Designing a nanobody against urease accessory protein UreE

The target was UreE from Bacteroidota, an accessory protein of a family that helps deliver nickel to urease. The site on it combined a small hydrophobic patch with several acidic side chains, mostly on strands and loops.

Target sequence, possibly a single domain: MIIREKLGTLTSFDIGARTIDHLCLEWFEKGKRILHKRTAQGREVILKFLKERPELQQDDVLYEDDHCLIVVQIEPCDVLVIQPKTMYEMALACYEIGNKHLPLFFQDDELLIPYEAPLHRMLQALGFQCEVQVRRLLYQLKTTVSPHAHTGSGSLFSKILQFTNASSNE

Starting nanobody (VHH): EVQLVESGGGLVQPGRSLTLSCAASGFTIDDYLMGWYRQAPGKQRELVAAISRFGTLIADSVKGRFTISRDNAKNSIYLQMNSLRPEDTALYYCAAKPSYSSLKYWGQGTQVTVSS

Modelled complex:
Amino acid sequence: MIIREKLGTLTSFDIGARTIDHLCLEWFEKGKRILHKRTAQGREVILKFLKERPELQQDDVLYEDDHCLIVVQIEPCDVLVIQPKTMYEMALACYEIGNKHLPLFFQDDELLIPYEAPLHRMLQALGFQCEVQVRRLLYQLKTTVSPHAHTGSGSLFSKILQFTNASSNE
Amino acid sequence: EVQLVESGGGLVQPGRSLTLSCAASGFTIDDYLMGWYRQAPGKQRELVAAISRFGTLIADSVKGRFTISRDNAKNSIYLQMNSLRPEDTALYYCAAKPSYSSLKYWGQGTQVTVSS
Repeated sequence: MIIREKLGTLTSFDIGARTIDHLCLEWFEKGKRILHKRTAQGREVILKFLKERPELQQDDVLYEDDHCLIVVQIEPCDVLVIQPKTMYEMALACYEIGNKHLPLFFQDDELLIPYEAPLHRMLQALGFQCEVQVRRLLYQLKTTVSPHAHTGSGSLFSKILQFTNASSNE
Repeated sequence: EVQLVESGGGLVQPGRSLTLSCAASGFTIDDYLMGWYRQAPGKQRELVAAISRFGTLIADSVKGRFTISRDNAKNSIYLQMNSLRPEDTALYYCAAKPSYSSLKYWGQGTQVTVSS
């Protein structure tokens, strides 16, 4: 089926006796205008949003009929977690990470970044206390610049990181 | 062929415990993000717990009552469910996902019914 717009948030729907099927998204898929995926129950879905950078969120409803709804579910992933102890540590971490154009999330007073082994080593070398956990990435800090890393390429992450490190070694 | 086979569901009284098992075949679980999901009739399917080699995630609704573990030698994950409540009644699914893949493998599910 083809989906061109979201219908709203699940809390605004009267589900009744209908079943709920899930379109499971990785965090980096939430902004994709065009996406071909299978739901949890195996239904093929093609997203063709008219708007650039749609803002899909947990519990967005994409489809309904008399029998079912299709609802967005954000998948857990491995994440780097920084728990700043002061406002200064928070500001410094956000500045350093933001200056590298990395995707950055803020949840429960913690900074979260998608796990990559080179990124983990870089953050440790910069002196940040970070650990790896299994979490959902939900609330991304927005910028006016589109980070290339959240387009879903691990090699793009590596290229951005290598570029930043090369500038430092000049 | 990838398969996930759940077992251990059943009918239990409130306050009792139950252990669910998920045996995986066709892949090794070590490099996968594995999870337990549940769905009650007319409800959203929700994540109950997830596990990778880096750690675990337990849903807030069951934190302190449920734990997840894995046994790489048996290629299996487990959900320990303690202090069961009627609202835990659901079909429980095992799921497996390779890192950064949108493709997710599901088991058939095992029914857990908690009634007084």

No affinity was measured, and the structures and binding outcomes here are all computed predictions. Residues are numbered sequentially along each chain, not by an antibody scheme.

In the starting model, the binder's Leu33 (CDR1), Phe54 and Leu57 (CDR2) covered the patch formed by target Pro76, Tyr115, Val132 and Val134. Binder Ser52, Lys97 and Lys104 met the target's acidic groups, and the framework added contacts around target Ile20 and His22.

1. Leu33→Trp with Gly55→Tyr gave a predicted loss against the starting design. Leu33 had rested on target Pro76 and Val134, while Gly55 in CDR2 only grazed that valine. The variant could not be placed confidently, perhaps because two large rings needed more room than was available.

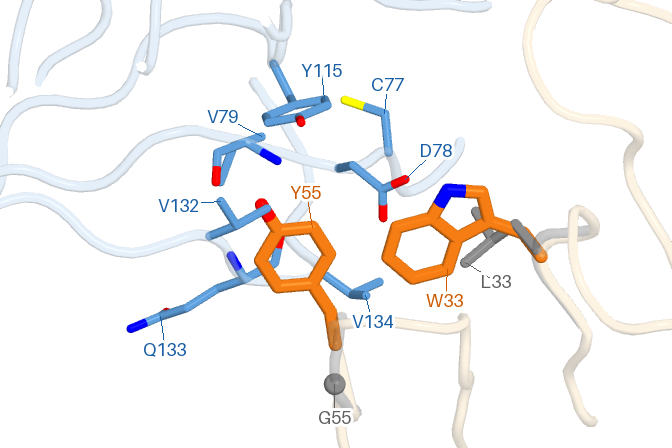
Leu33→Trp and Gly55→Tyr near target Asp78, Tyr115 and Val134, with old side chains gray, new ones orange and target residues blue. The close-ups each come from a single predicted structure, whose polar contacts are dashed; the discussion ignores those that don't recur across predictions.

2. Leu33→Val, Ser52→His and Phe54→Tyr together brought a predicted loss. Ser52 in CDR2 had hydrogen-bonded to target Asp78, and Phe54 had lain against target Asp78, Tyr115 and Val132. No reliable pose emerged. Enlarging both residues may have crowded the aspartate, while valine offered less hydrophobic surface.

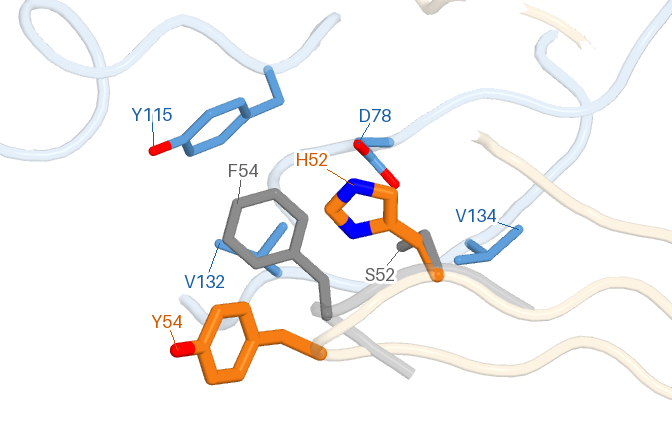
Phe54→Tyr and Ser52→His beside target Asp78, Tyr115 and Val132.

3. A predicted loss followed Leu57→Tyr, Lys97→His and Lys104→His. Leu57 had touched target Val134, and the CDR3 lysines had formed salt bridges, Lys97 with target Glu26 and Lys104 with target Glu75. Histidine is shorter and mostly uncharged, so weaker charge pairing could explain why the binder's position became uncertain.

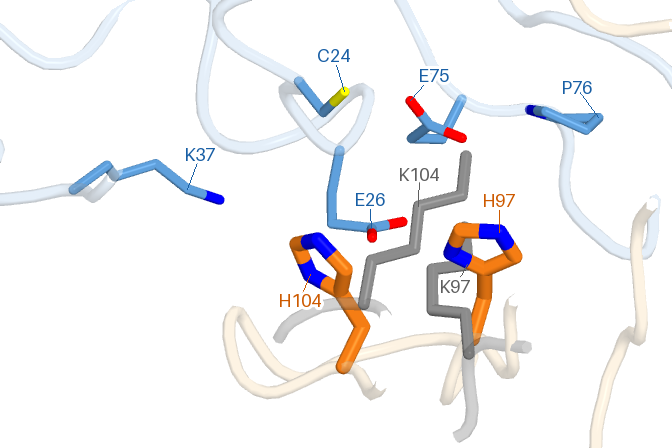
Lys97→His and Lys104→His with target Glu26, Glu75 and Pro76.

4. Lys97→His paired with Lys104→Asp also produced a predicted loss. The same two salt bridges were at stake, and aspartate would have put a negative charge near target Glu75. Repulsion was plausible, although there was no dependable pose to show it.

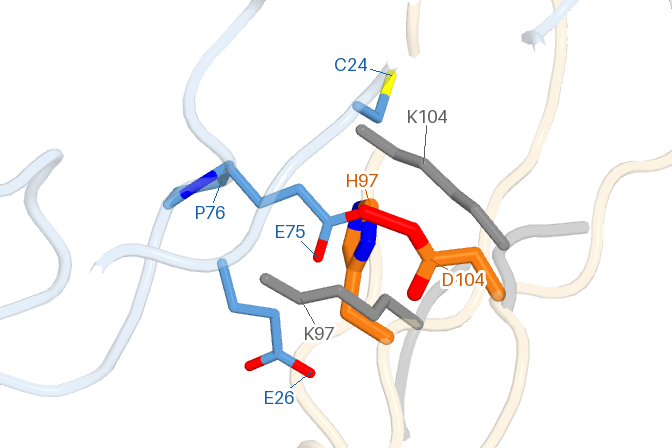
Lys97→His and Lys104→Asp near target Glu26 and Glu75.

5. For Phe54→Ser with Gly55→Trp, the prediction was a loss. Serine removed the ring that had met target Tyr115 and Val132, and tryptophan replaced a flexible glycine. The complex was not modelled with confidence, suggesting that a ring one position along was no substitute.

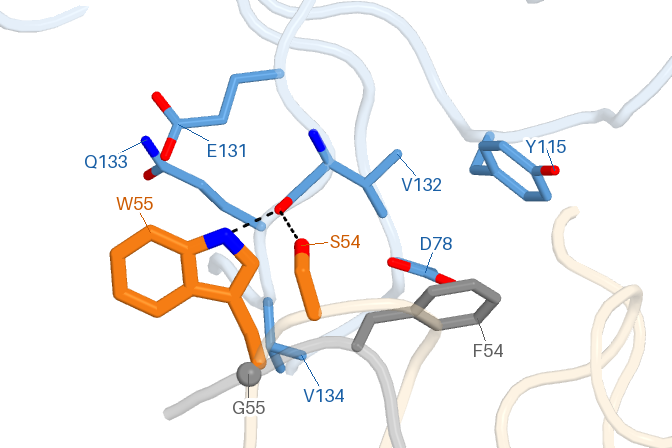
Phe54→Ser and Gly55→Trp beside target Tyr115, Val132 and Val134.

6. Leu33→Ile and Tyr100→His yielded a predicted gain, and both were carried forward. Ile33 stayed on target Pro76 and exchanged target Val134 for Cys77. In CDR3, Tyr100 had only brushed target Tyr115 and Glu116. His100 instead hydrogen-bonded to target Trp27 and the backbone of Asp78 and Tyr115, and lay against target Cys77 and Pro114. Binder Ser99 also gained hydrogen bonds to target Asp78. The smaller ring, able to donate and accept hydrogen bonds, may have let the loop settle closer, though neither mutation was tested alone.

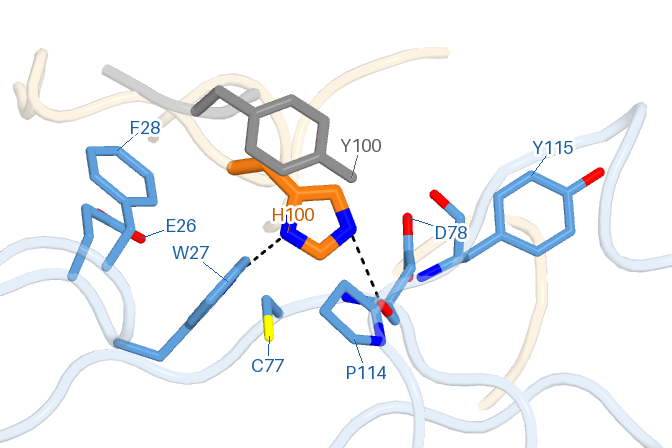
Tyr100→His among target Trp27, Cys77, Asp78, Pro114 and Tyr115.

7. His100→Tyr with Ser101→Arg was a predicted loss relative to the step 6 design. The restored tyrosine found no lasting contact, and binder Ser99 lost its hold on target Asp78. Ser101 had skimmed target Glu26 and Phe28, and arginine scarcely reached that glutamate. This was consistent with a useful role for histidine, without isolating it.

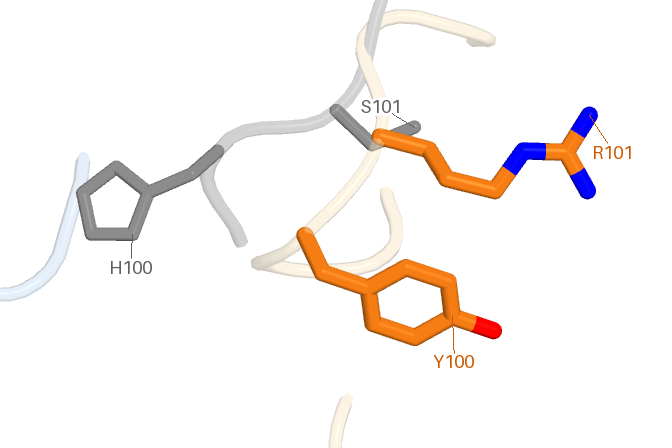
His100→Tyr and Ser101→Arg, with no target residue close enough to be drawn.

8. Ile33→Phe, Thr56→Ser and Leu57→Phe led to a predicted loss. Phe33 added target Asp78 and Val134 to the isoleucine's contacts, and position 57 moved from target Val134 to Pro76 and Arg136. Residue 56 remained at the margin of the interface. The pose shifted, and framework residues Gln44 and Arg45 lost contacts with target Leu10, His22 and Gln73, which may have outweighed the new packing.

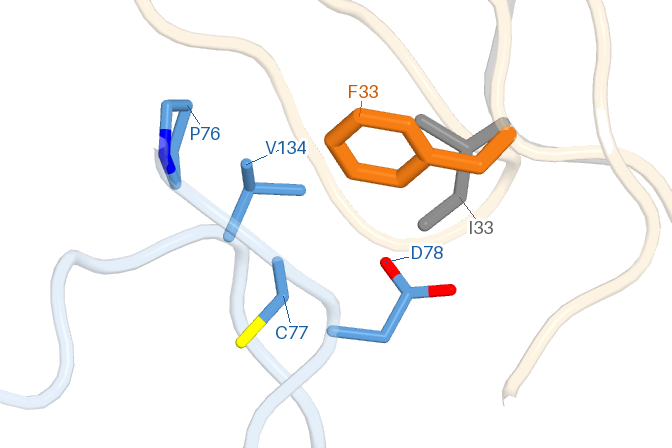
Ile33→Phe beside target Pro76, Cys77, Asp78 and Val134.

9. Ile33→Phe, Leu57→Phe and Leu103→Phe gave a large predicted gain, making this the best design so far. Phe33 kept target Pro76 and Cys77 and added Val134, while Phe57 kept target Val134 and added Pro76 and Arg136. Broad nonpolar rings plausibly suited this proline and valine surface. The pose shifted, with binder Gln44 leaving target Leu10 and Ile20 to hydrogen-bond with target His22, and binder His100 now making only glancing contact.

Position 103 in CDR3 had no persistent target contact before or after. Yet this variant differed from step 8 only in having Phe103 and retaining Thr56, so direct contacts did not explain the gap. An indirect effect on loop shape or orientation was possible.

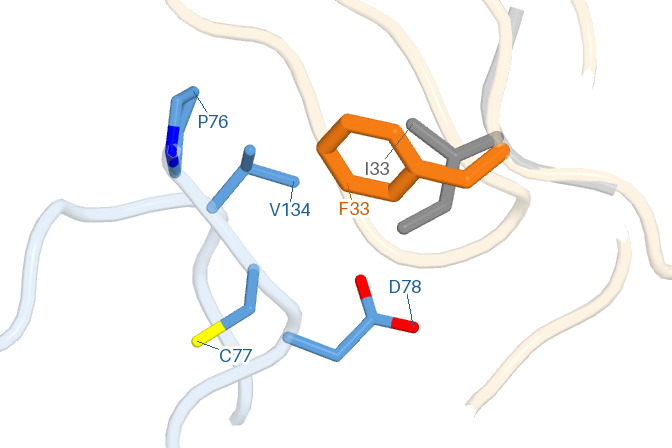
Ile33→Phe with target Pro76, Cys77, Asp78 and Val134.

10. Phe33→Arg and Lys97→His caused a large predicted loss against the step 9 design. Arg33 still touched target Pro76 and Cys77, bonded to the proline's backbone and formed a salt bridge with target Glu26, but gave up target Val134. His97 made a hydrogen bond to target Glu26 in place of the lysine's salt bridge. The new polar contacts apparently did not make up for the ring and the lysine.

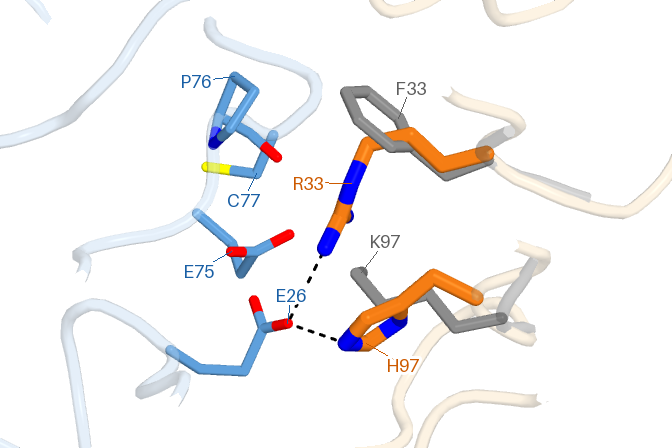
Phe33→Arg and Lys97→His near target Glu26, Pro76 and Cys77.

11. With Phe33→Arg, Phe57→Ile and His100→Tyr, the predicted loss was large. Both rings covering target Pro76 and Val134 were removed, along with the lightly engaged histidine, and no convincing pose remained. Reduced hydrophobic cover and a charge beside the patch were likely contributors.

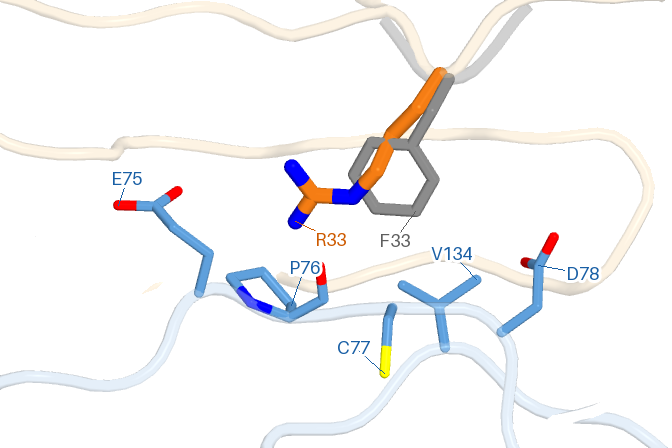
Phe33→Arg beside target Pro76, Cys77 and Val134.

12. Phe54→His, Thr56→Tyr and Ser101→Phe resulted in a large predicted loss. Phe54 had sat against target Asp78, Tyr115 and Val132, whereas the other two residues had hardly touched UreE. With the placement unresolved, either the more polar ring at 54 or the added bulk at the rim could have been responsible.

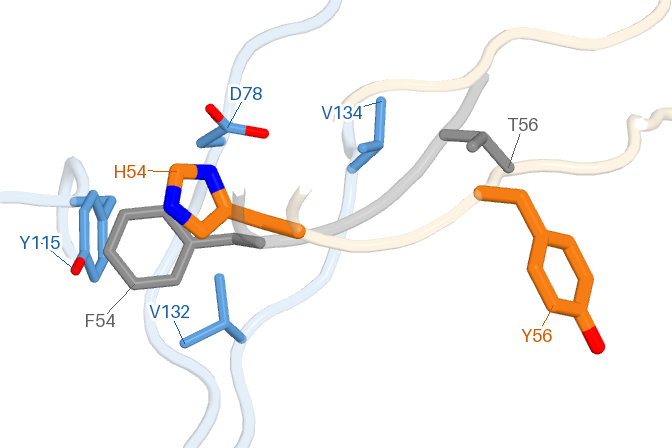
Phe54→His and Thr56→Tyr with target Tyr115, Val132 and Val134.

13. Ser52→His, Gly55→Lys and Thr56→Leu came out as a large predicted loss. Serine's small hydroxyl had bonded to target Asp78, while residues 55 and 56 had just skirted target Val134. Larger side chains may have disturbed the fit of CDR2, but the model was too uncertain to show how.

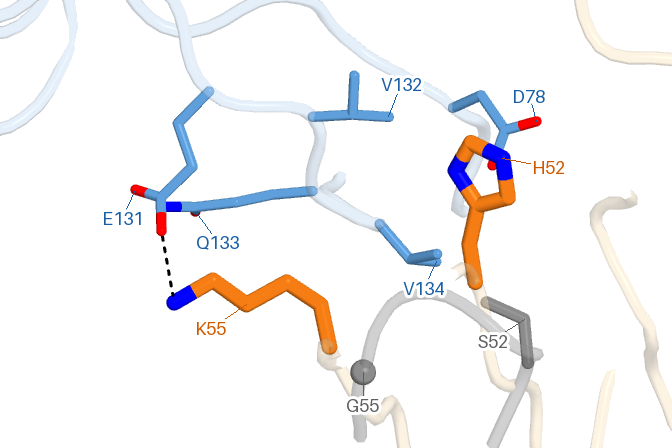
Ser52→His and Gly55→Lys near target Asp78, Val132 and Val134.

14. Combining Phe33→Tyr, Ser52→Asn and Phe54→Gln meant a large predicted loss. Two residues that had covered the hydrophobic patch became more polar, and the serine partner of target Asp78 was replaced. No trustworthy pose was found, possibly reflecting the cost of burying polar groups.

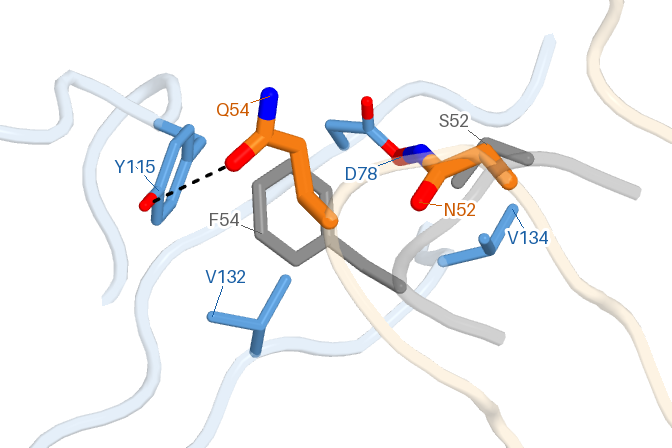
Phe54→Gln and Ser52→Asn beside target Asp78, Tyr115 and Val132.

15. Ser52→Tyr, Arg53→Leu and Phe54→His likewise gave a large predicted loss. Arg53 had made only slight contact with target Tyr115, but its two neighbours had both engaged target Asp78. The variant had no well-defined placement, and a bulky tyrosine in serine's space was one possible cause.

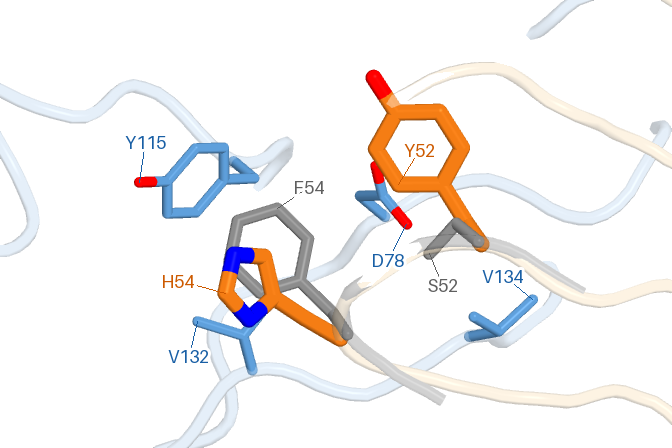
Ser52→Tyr and Phe54→His with target Asp78, Tyr115 and Val132.

16. After Ser52→Arg, Phe54→Pro and Thr56→Lys, the prediction was again a large loss. Although positive charge might seem suited to target Asp78, these mutations removed its serine partner and the adjacent aromatic packing. Proline may also have distorted the loop, but no firm pose was available to check.

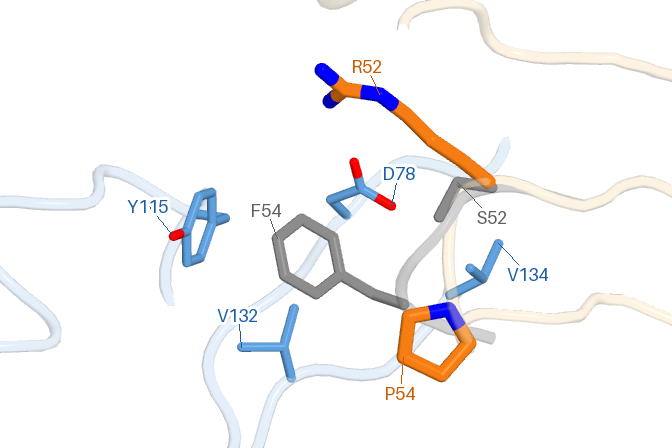
Phe54→Pro and Ser52→Arg near target Asp78, Tyr115 and Val132.

The best design overall came from step 9 and carried Leu33→Phe, Leu57→Phe, Tyr100→His and Leu103→Phe. It represented a large predicted gain over the start, with an interface modelled at moderate confidence.

Final sequence: EVQLVESGGGLVQPGRSLTLSCAASGFTIDDYFMGWYRQAPGKQRELVAAISRFGTFIADSVKGRFTISRDNAKNSIYLQMNSLRPEDTALYYCAAKPSHSSFKYWGQGTQVTVSS

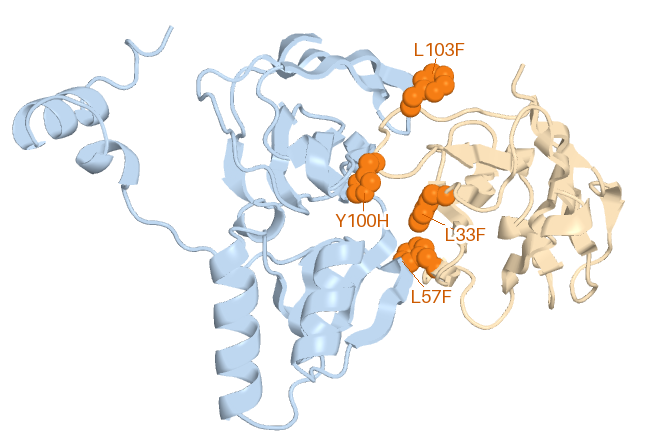
The whole final complex, with the target pale blue, the binder pale orange and side chains that differ from the start as orange spheres.

For this target, the predictions favored phenylalanines at binder positions 33 and 57 over target Pro76 and Val134, and at 54 against target Tyr115 and Val132. The pair at 33 and 57 brought a gain alongside Thr56 and Phe103, but not alongside Ser56 and Leu103. Around that core, the predictions favored a small hydrogen-bonding serine at 52 for target Asp78, a positive lysine at 97 for target Glu26, and histidine over tyrosine at 100, despite its faint final contacts. Binder Tyr37, Gln44 and Ser102 added hydrogen bonds to target Glu75, His22 and Glu29, respectively.

The predictions disfavored designs that enlarged binder residue 52 or 55, replaced Phe54, put arginine at 33 or removed the CDR3 lysines. Because every step combined mutations, these were patterns and not proven single-residue effects. Together they pointed to a nonpolar aromatic core, small residues at 52 and 55, and polar or positive partners for the target's acidic side chains.